The starting design is an antibody Fv set against a helix-turn-helix transcriptional regulator from Mycobacteriales, or possibly one domain of it. All structures and binding changes here are computed predictions, and none has been observed experimentally.

Target: MIVYLSRGEIAERLGLSLDTVKSYDKLGYLPEPDAQIGRNKGWLPATIDAWNADRPGRGARTDLRES

Starting design: VH: EVQLQQSGAELVKPGASVKISCKASGYTFTVFGMNWVKQSRGKSLEWIGYILPKSGGTNYNQRFKGKATLTVDKSSSTAYIQLNSLTSEDSAVYYCARGVGIKAPLMDYWGQGTSVTVSS VL: DIVMTQTTSSLSASLGDRVTISCRASQDIDKNLNWYQQKPDGTVKLLLYYVDKLNSGVPSRFSGSGSGTDYSLTISNLEPEDIATYYCQQFKSSPTTFGGGTKLEIK

This is the structural model for those sequences.
């Protein structure tokens, strides 16, 4: 079984608010989804972990838009 | 240690084509986009487009459709730009720049640039 | 396209000075703005993202501010390594566009 993360699950995994992750999605700051069912996007945990490890602001708890 | 190493300078004749490479290292190539940016002598930076290495999806500045073609080779972590039907107006330095996210808006690491000179 | 205007193309200052570089967008870009530094050798680095967030390794003497259409980059305590051209970039709408650049020179 392949498990994909929703935006809410990305928020939980990274210790970010859901509003932060929604902002990232709107800005196109999230990586390309690994799956999509209808309008629902999914990301592999490995994709999110690799993206988070190397992006600007990694480890920060604040959103690009919350400053 | 993210690095983007571009191929060397090109001196070409009008009407020719050129292909510039951008070898990426130090990060997961398929998770970040790759932008290309043109800088003509004494002028500002001009965004050409980006390519998403995972899917191969591209987004071009309309001004460069038909002029530029963006590709990747995932096995070598290398992005390419091909410029066709060159004229003196294409003489510039061309940069690759890593983009964060699906729209690649944030260019956090840049290649060293590749000079293209189109002689008349 | 959103036009980004840096009205000052060249700025002359002394070491230790505080300088401010302005950037104006042709329409509201809702803080979707980055700053880049290009050294004389052509090397380009991301300096600030989303108006005021410092990229890794960027000294705290660099700061950014602004909203709507008006944005600025401030360099306090100018150092010799700050000699460069500074570009703003909007990413509110495609195509992403850059300002014309502001070249910082030492008196």
């Amino acid at each position: 079984m392949i498990v994909y993360l929703s935006r809410g699950e990305i928020a939980e995994r990274l210790g970010l608010s859901l509003d932060t992750v929604k902002s990232y999605d709107k800005l196109g700051y999230l990586p390309e989804p690994d799956a999509q069912i209808g309008r629902n996007k999914g990301w592999l945990p490995a994709t999110i972990d690799a993206w988070n490890a190397d992006r600007p602001g990694r480890g920060a708890r604040t959103d690009l838009r919350e400053s | 240690e993210v690095q983007l190493q571009q191929s060397g300078a090109e001196l070409v004749k009008p009407g020719a084509s050129v292909k510039i490479s951008c070898k990426a290292s130090g990060y997961t190539f398929t998770v970040f986009g790759m932008n290309w940016v043109k800088q003509s002598r004494g002028k500002s930076l001009e965004w050409i487009g980006y390519i998403l290495p995972k899917s191969g999806g591209t987004n071009y500045n309309q001004r460069f459709k038909g002029k530029a073609t963006l590709t990747v080779d995932k096995s070598s972590s290398t992005a390419y730009i091909q410029l066709n039907s060159l004229t003196s107006e294409d003489s510039a330095v061309y940069y690759c720049a890593r983009g964060v996210g699906i729209k690649a808006p944030l260019m956090d690491y840049w290649g060293q640039g590749t000079s293209v000179t189109v002689s008349s | 396209d959103i036009v980004m205007t840096q009205t000052t193309s060249s700025l002359s200052a002394s070491l230790g000075d505080r300088v401010t570089i302005s950037c104006r967008a042709s329409q509201d870009i809702d803080k979707n703005l980055n700053w880049y530094q290009q050294k004389p050798d052509g090397t380009v680095k991301l300096l600030l993202y989303y108006v005021d967030k410092l990229n890794s390794g960027v000294p705290s003497r660099f700061s950014g501010s602004g909203s709507g259409t008006d944005y600025s980059l401030t360099i306090s305590n100018l150092e010799p390594e700050d000699i460069a051209t500074y570009y703003c970039q909007q990413f509110k709408s495609s195509p992403t566009t850059f300002g014309g650049g502001t070249k910082l020179e030492i008196k």

Numbering runs sequentially along each chain. Antibody residues are labelled heavy or light, and unlabelled residues belong to the target.

CDR-H3 forms backbone hydrogen bonds with the target loop at G28 and L30, and also reaches D54 and P56. CDR-H1 rests on the helix carrying A50 and W51, while CDR-H2 meets the acidic E32 and D34. The light chain covers P56, G57, L64 and R65.

## Candidate 1: heavy 26 and 103

Heavy G26 grazes D54, while heavy K103 packs against G28 and shares a backbone hydrogen bond with it. Would heavy G26->H with heavy K103->G change predicted binding?

Result: Yes, it is predicted to be weaker. Heavy H26 still only grazes D54. Heavy G103 keeps the backbone bond but loses the packing, a possible cost that cannot be separated from the histidine's effect.

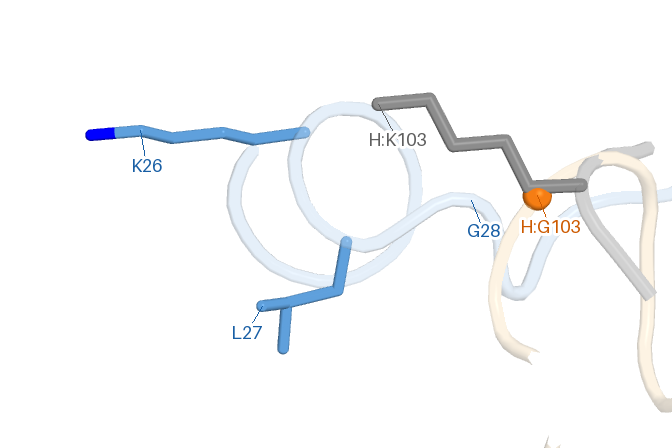
Heavy K103->G beside target K26, L27 and G28, with the old side chain gray, the new one orange and target residues blue. Dashes in these pictures mark polar contacts in a single prediction; a bond that most other predictions lack is treated as absent in the text.

## Candidate 2: heavy 103 and light 53

Heavy K103 lies against G28, and light K53 brushes D63, L64 and S67. How does heavy K103->W with light K53->Q compare with the starting design in predicted affinity?

Result: It falls far short. No reliable pose emerges. Tryptophan may be too bulky where the two backbones meet, though the glutamine could contribute.

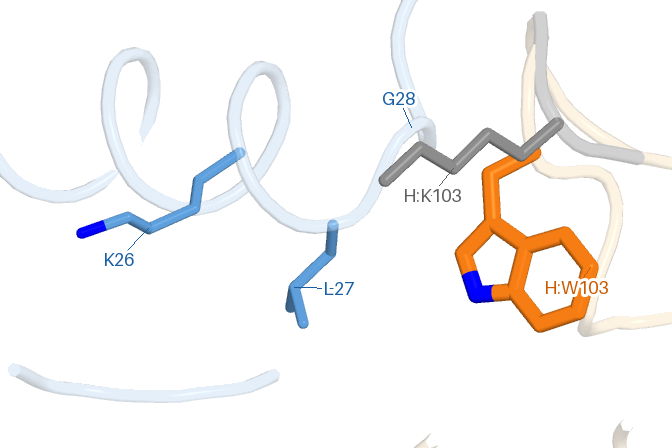
Heavy K103->W near target K26, L27 and G28.

## Candidate 3: heavy 32 and 100, light 55

Heavy F32 packs against W51 and D54, heavy V100 against Y29 and P56, and light N55 skims P56. Are heavy F32->L, heavy V100->T and light N55->V predicted to be beneficial?

Result: No, the set is strongly detrimental, and the binder's placement becomes uncertain. Removing an aromatic ring and adding a hydroxyl may both disturb a largely nonpolar patch.

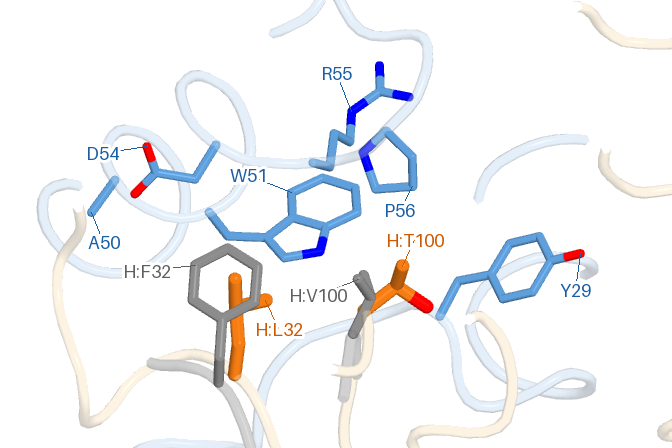
Heavy V100->T and heavy F32->L among target Y29, W51, D54 and P56.

## Candidate 4: heavy 55 and 100

Heavy S55 hydrogen bonds to E32, and heavy V100 sits against Y29 and P56. Do heavy S55->N and heavy V100->N improve or worsen modelled binding?

Result: They worsen it greatly, leaving no dependable pose. A polar amide probably suits those two rings poorly, and the longer side chain at heavy 55 may miss serine's bond.

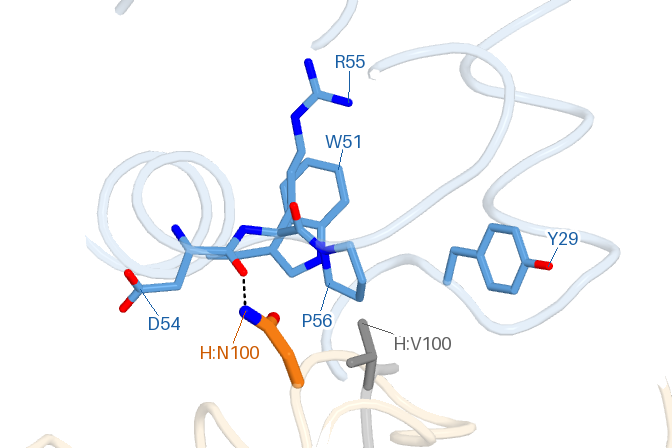
Heavy V100->N near target Y29, W51 and P56.

## Candidate 5: heavy 26 and 32, light 53

Heavy G26 grazes D54, heavy F32 contacts W51 and D54, and light K53 brushes D63, L64 and S67. Would ordering heavy G26->H, heavy F32->H and light K53->H be expected to give a better binder?

Result: Yes, a better predicted binder, and all three carry forward. Heavy H26 still grazes D54, heavy H32 packs on W51 alone, and light H53 settles against L64. Heavy V2 now meets D54, and heavy T28 meets A50. This broader contact may explain the gain, but no single histidine can claim it.

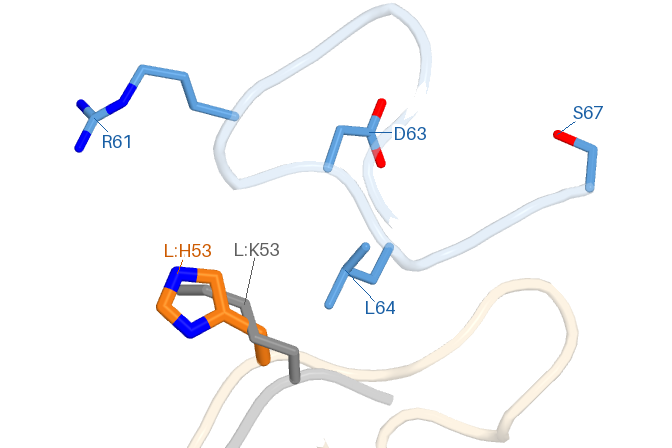
Light K53->H beside target D63, L64 and S67.

## Candidate 6: heavy 101 and light 91

Heavy G101 lightly touches G28 through P31 and W51, and light F91 grazes L27. Is heavy G101->N with light F91->D predicted to be better, worse or a tie against the best design so far?

Result: Much worse, with no convincing pose. A glycine with such close neighbours may have no room for a side chain, and the aspartate brings charge near a leucine.

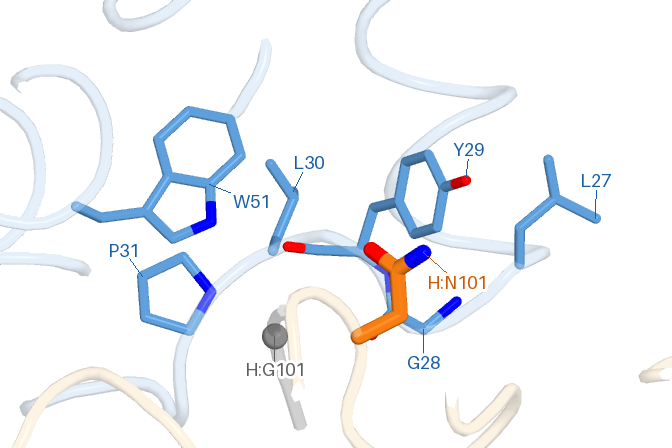
Heavy G101->N, overlaid on the earlier pose, among target G28, Y29, L30, P31 and W51.

## Candidate 7: heavy 32 and 102, light 53

Heavy H32 contacts W51, and light H53 contacts L64. Heavy I102 packs against G28 and E32, with backbone bonds to G28 and L30. Would heavy H32->F, heavy I102->A and light H53->D alter predicted binding?

Result: Yes, they weaken it. Heavy F32 reaches W51, D54 and R55, and heavy A102 keeps the backbone bonds and E32 contact but loses G28 packing. Light D53 makes no lasting contact, perhaps repelled by D63. Heavy V2, T28 and V31 also let go of D54, A50 and T47 respectively, so the losses plausibly outweigh the phenylalanine's reach.

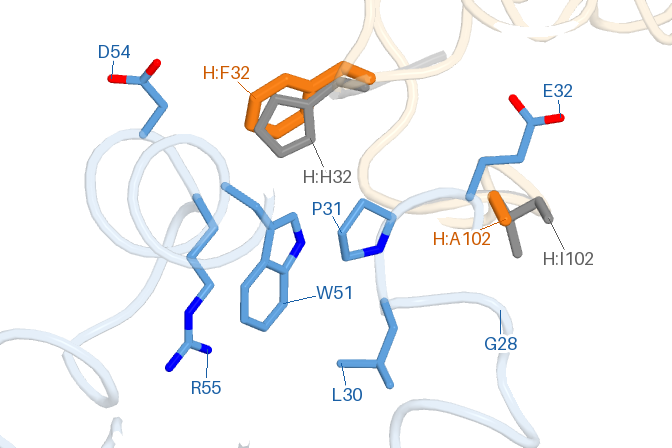
Heavy I102->A and heavy H32->F with target G28, L30, E32, W51, D54 and R55.

## Candidate 8: heavy 28, 103 and 109

Heavy T28 rests on A50, heavy K103 rests on G28, and heavy Y109 skims D54. How does a variant with heavy T28->E, heavy K103->W and heavy Y109->L compare in modelled affinity?

Result: It falls well below the best design so far and cannot be placed reliably. This repeats the earlier outcome with tryptophan at heavy 103, which suggests crowding without proving it.

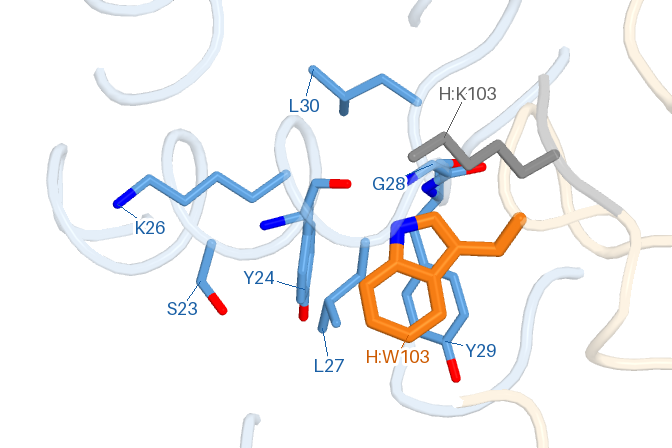
Heavy K103->W, overlaid on the earlier pose, near target K26, L27, G28 and Y29.

## Candidate 9: heavy 55, 98 and 101

Heavy S55 hydrogen bonds to E32, heavy R98 forms a salt bridge with D54, and heavy G101 borders the G28 loop and W51. Can heavy S55->I, heavy R98->L and heavy G101->D be expected to benefit binding?

Result: No, they are predicted to be very detrimental, and no firm pose remains. Isoleucine and leucine side chains cannot supply those polar bonds, and aspartate adds negative charge near an acidic surface.

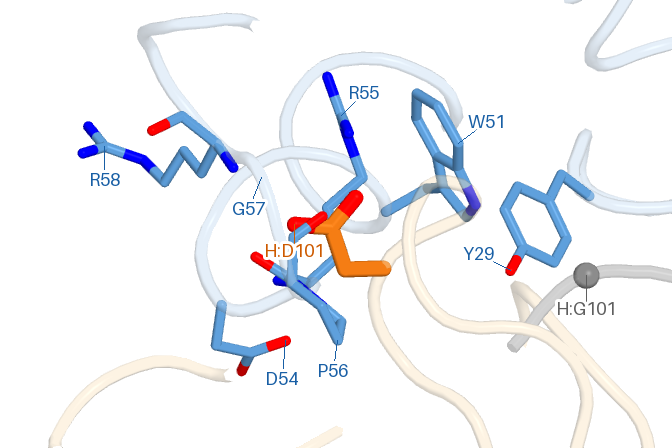
Heavy G101->D, overlaid on the earlier pose, near target Y29, W51, D54 and P56.

## Candidate 10: heavy 55 and 103, light 91

Heavy S55 bonds to E32, heavy K103 holds G28, and light F91 grazes L27. Do heavy S55->N, heavy K103->D and light F91->W improve or worsen predicted binding?

Result: They worsen it sharply, and the pose is unresolved. Charge reversal near D25, extra bulk beside L27 or a disturbed E32 bond could each be responsible.

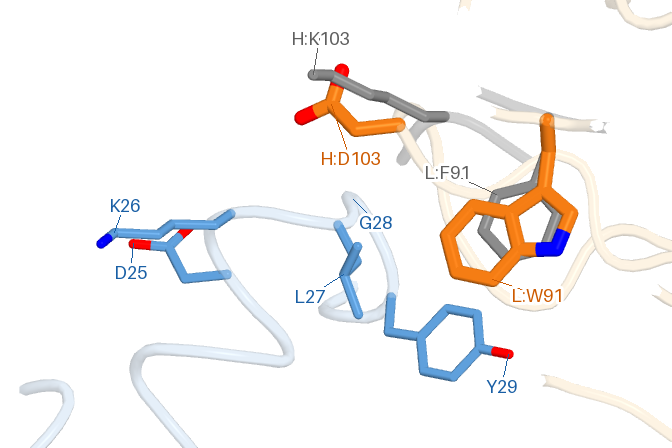
Heavy K103->D and light F91->W, overlaid on the earlier pose, beside target D25, L27, G28 and Y29.

## Candidate 11: heavy 32, 55 and 101

Heavy H32 packs against W51, heavy S55 bonds to E32, and heavy G101 skims the G28 loop and W51. Would ordering heavy H32->Y, heavy S55->H and heavy G101->K give a better predicted binder?

Result: No, a far worse one, in a different pose. Heavy Y32 has no stable contact, heavy H55 only grazes E32, and heavy K101 merely brushes the loop and W51. All three are larger, so the original fit may no longer accommodate them.

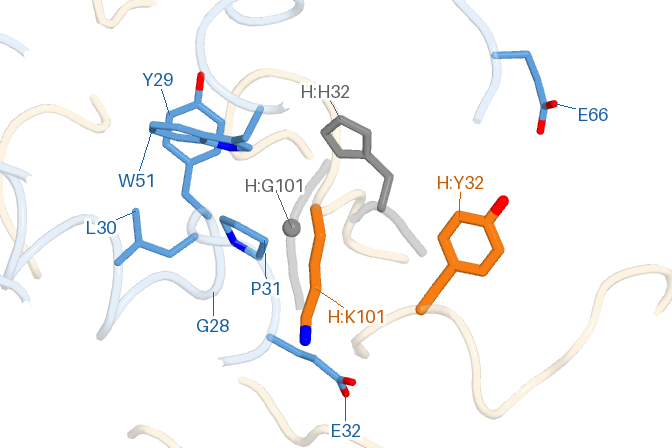
Heavy G101->K and heavy H32->Y with target G28, Y29, L30, E32 and W51.

## Candidate 12: heavy 56 and 102

Heavy G56 makes no lasting contact. Heavy I102 packs against G28 and E32 and bonds to the G28 and L30 backbone. Is heavy G56->D with heavy I102->S modelled as better, worse or a tie?

Result: Better, and both carry forward. Heavy S102 keeps the backbone bonds and E32 packing, and adds a hydrogen bond to the L30 backbone. It loses G28 packing, and light H53 loses L64. Heavy D56 stays clear of the target. The new bond, which alanine's side chain could not offer, is a plausible explanation, although serine is not tested alone.

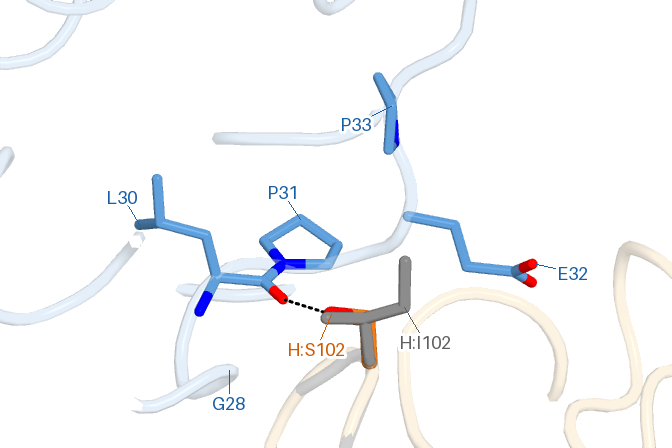
Heavy I102->S against target G28, L30, P31 and E32.

## Candidate 13: heavy 102 and 103

Heavy S102 bonds to G28 and L30 and packs against E32, while heavy K103 bonds to and packs against G28. Would heavy S102->G with heavy K103->G shift predicted binding?

Result: Yes, it becomes weaker. The backbone-to-backbone bonds survive, but the extra L30 bond and both residues' packing disappear. Three consecutive glycines may also leave the loop too flexible.

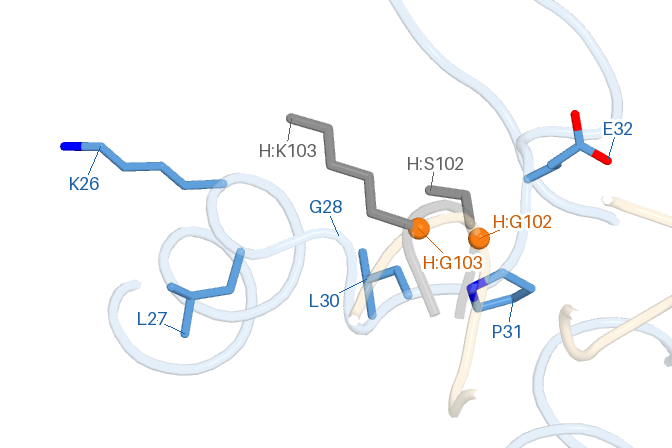
Heavy S102->G and heavy K103->G beside target G28, L30 and E32.

## Candidate 14: heavy 98 and 106, light 49

Heavy R98 pairs with D54, and heavy L106 packs against Y29 and P56. Light Y49, a framework residue, contacts P56 and bonds to the G57 backbone. How do heavy R98->Y, heavy L106->A and light Y49->F together compare in predicted affinity?

Result: They fall far short of the best design so far, and the pose changes. Heavy Y98 and heavy A106 lose steady contact, while light F49 keeps only P56. Losing a salt bridge, hydrogen bonds and packing together probably unseats this side of the interface.

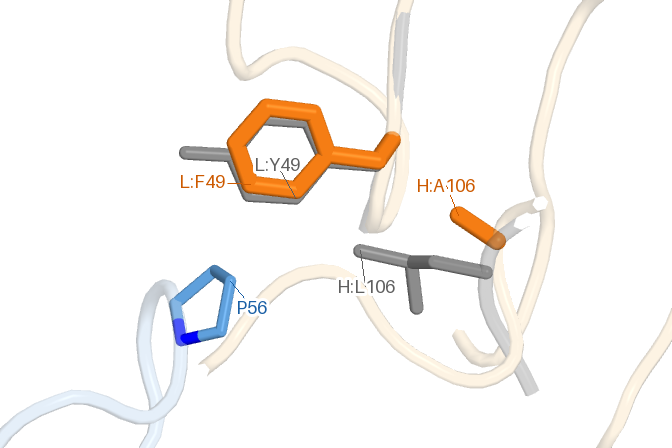
Light Y49->F and heavy L106->A near target P56, with the old binder overlaid on the new pose.

## Candidate 15: heavy 27 and 101, light 49

Heavy Y27 grazes D54, heavy G101 lies along the G28 loop and W51, and light Y49 holds P56 and G57. Are heavy Y27->H, heavy G101->W and light Y49->V predicted to be beneficial?

Result: No, they are severely detrimental, giving no trustworthy pose. Tryptophan probably crowds the glycine's slot, and valine lacks tyrosine's reach and hydroxyl.

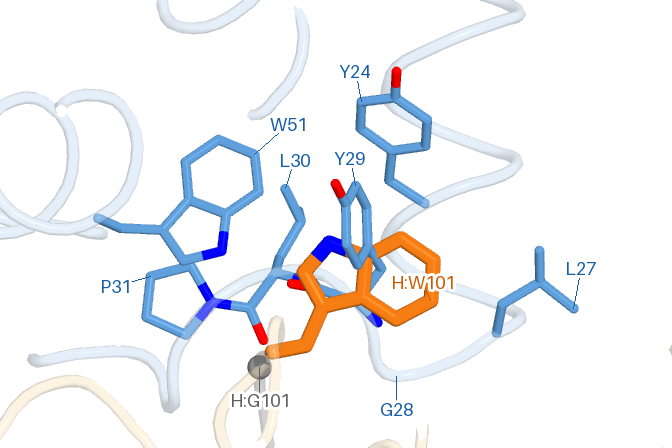
Heavy G101->W, overlaid on the earlier pose, among target G28, Y29, L30, P31 and W51.

## Candidate 16: heavy 57 and 103, light 32

Heavy G57 has no stable contact, heavy K103 bonds to and packs against G28, and light N32 skims L27. Do heavy G57->K, heavy K103->G and light N32->K improve or worsen modelled binding?

Result: They improve it, and all three carry forward. Heavy K57 stays off the target, heavy G103 keeps its backbone bond, and light K32 packs against L27. Heavy S102 gains P31, and heavy A104 gains Y29 packing and a backbone bond with G28. Heavy V100 releases Y29, and heavy L106 releases P56.

CDR-H3 seems to settle more closely onto the loop. Glycine at heavy 103 also appears in two weaker candidates, so any benefit from it likely depends on context.

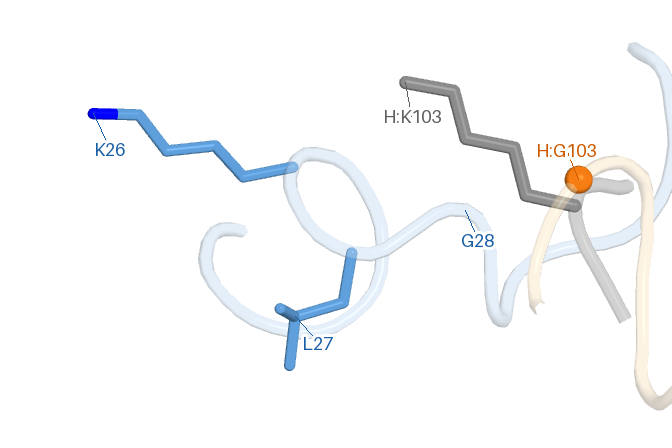
Heavy K103->G next to target K26, L27 and G28.

## Candidate 17: light 31 and 91

Light K31 has no lasting contact, and light F91 brushes L27 and Y29. Would ordering light K31->D with light F91->T give a better predicted binder?

Result: No, a roughly equivalent one, so neither is kept. Neither new residue holds the target. Heavy V100 and light Y49 pick up Y29, and light Y49 moves its hydrogen bond from the G57 backbone to that of P56. Both substituted positions appear peripheral.

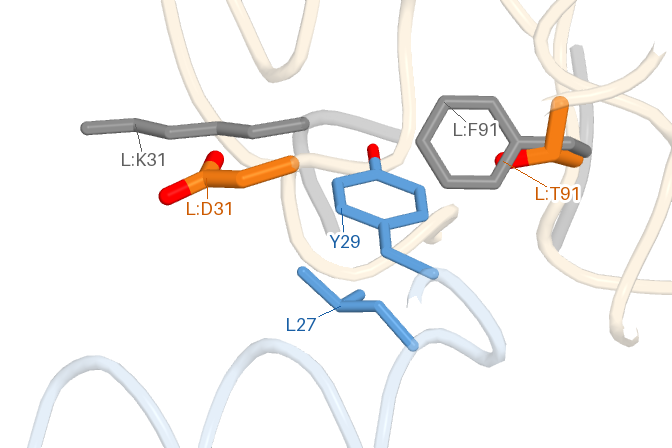
Light F91->T and light K31->D with target L27 and Y29.

## What this target wants

The best design overall is candidate 16, predicted with a confident interface to bind far better than the start. It carries heavy G26->H, F32->H, G56->D, G57->K, I102->S and K103->G, plus light N32->K and K53->H.

Final design: VH: EVQLQQSGAELVKPGASVKISCKASHYTFTVHGMNWVKQSRGKSLEWIGYILPKSDKTNYNQRFKGKATLTVDKSSSTAYIQLNSLTSEDSAVYYCARGVGSGAPLMDYWGQGTSVTVSS VL: DIVMTQTTSSLSASLGDRVTISCRASQDIDKKLNWYQQKPDGTVKLLLYYVDHLNSGVPSRFSGSGSGTDYSLTISNLEPEDIATYYCQQFKSSPTTFGGGTKLEIK

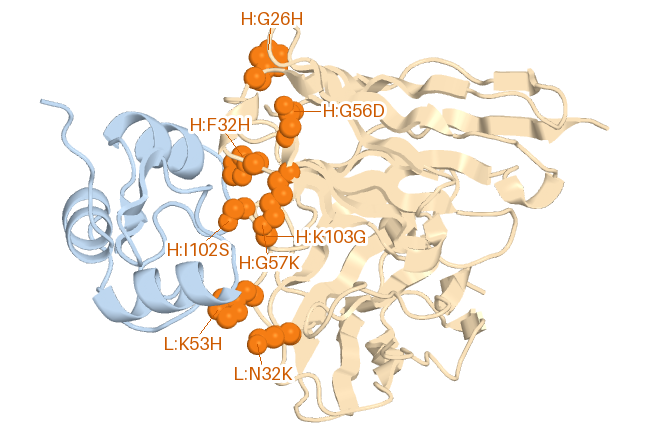
The final complex, with the target pale blue, the binder pale orange and side chains that differ from the start as orange spheres.

The predictions favor a compact CDR-H3 that pairs backbone to backbone with G28 and L30. Heavy 101 stays glycine, heavy 102 offers a small hydrogen-bonding side chain, and glycine and alanine follow at heavy 103 and 104.

They also favor polar partners for the acidic residues: heavy S55 for E32, heavy K54 for D34 and heavy R98 for D54. Nonpolar and ring side chains cover the rest, with heavy V31 and H32 on W51, heavy L106 on Y29, and heavy V100 and light Y49 on P56. At the edges, light K32 lies on L27, light Y50 on L64 and light H53 on D63.

The changes to avoid are any side chain at heavy 101, tryptophan or aspartate at heavy 103, polar residues at heavy 100, and loss of heavy S55, heavy R98 or light Y49. Every candidate combines substitutions, so these are patterns across the predictions, with no single residue's effect isolated.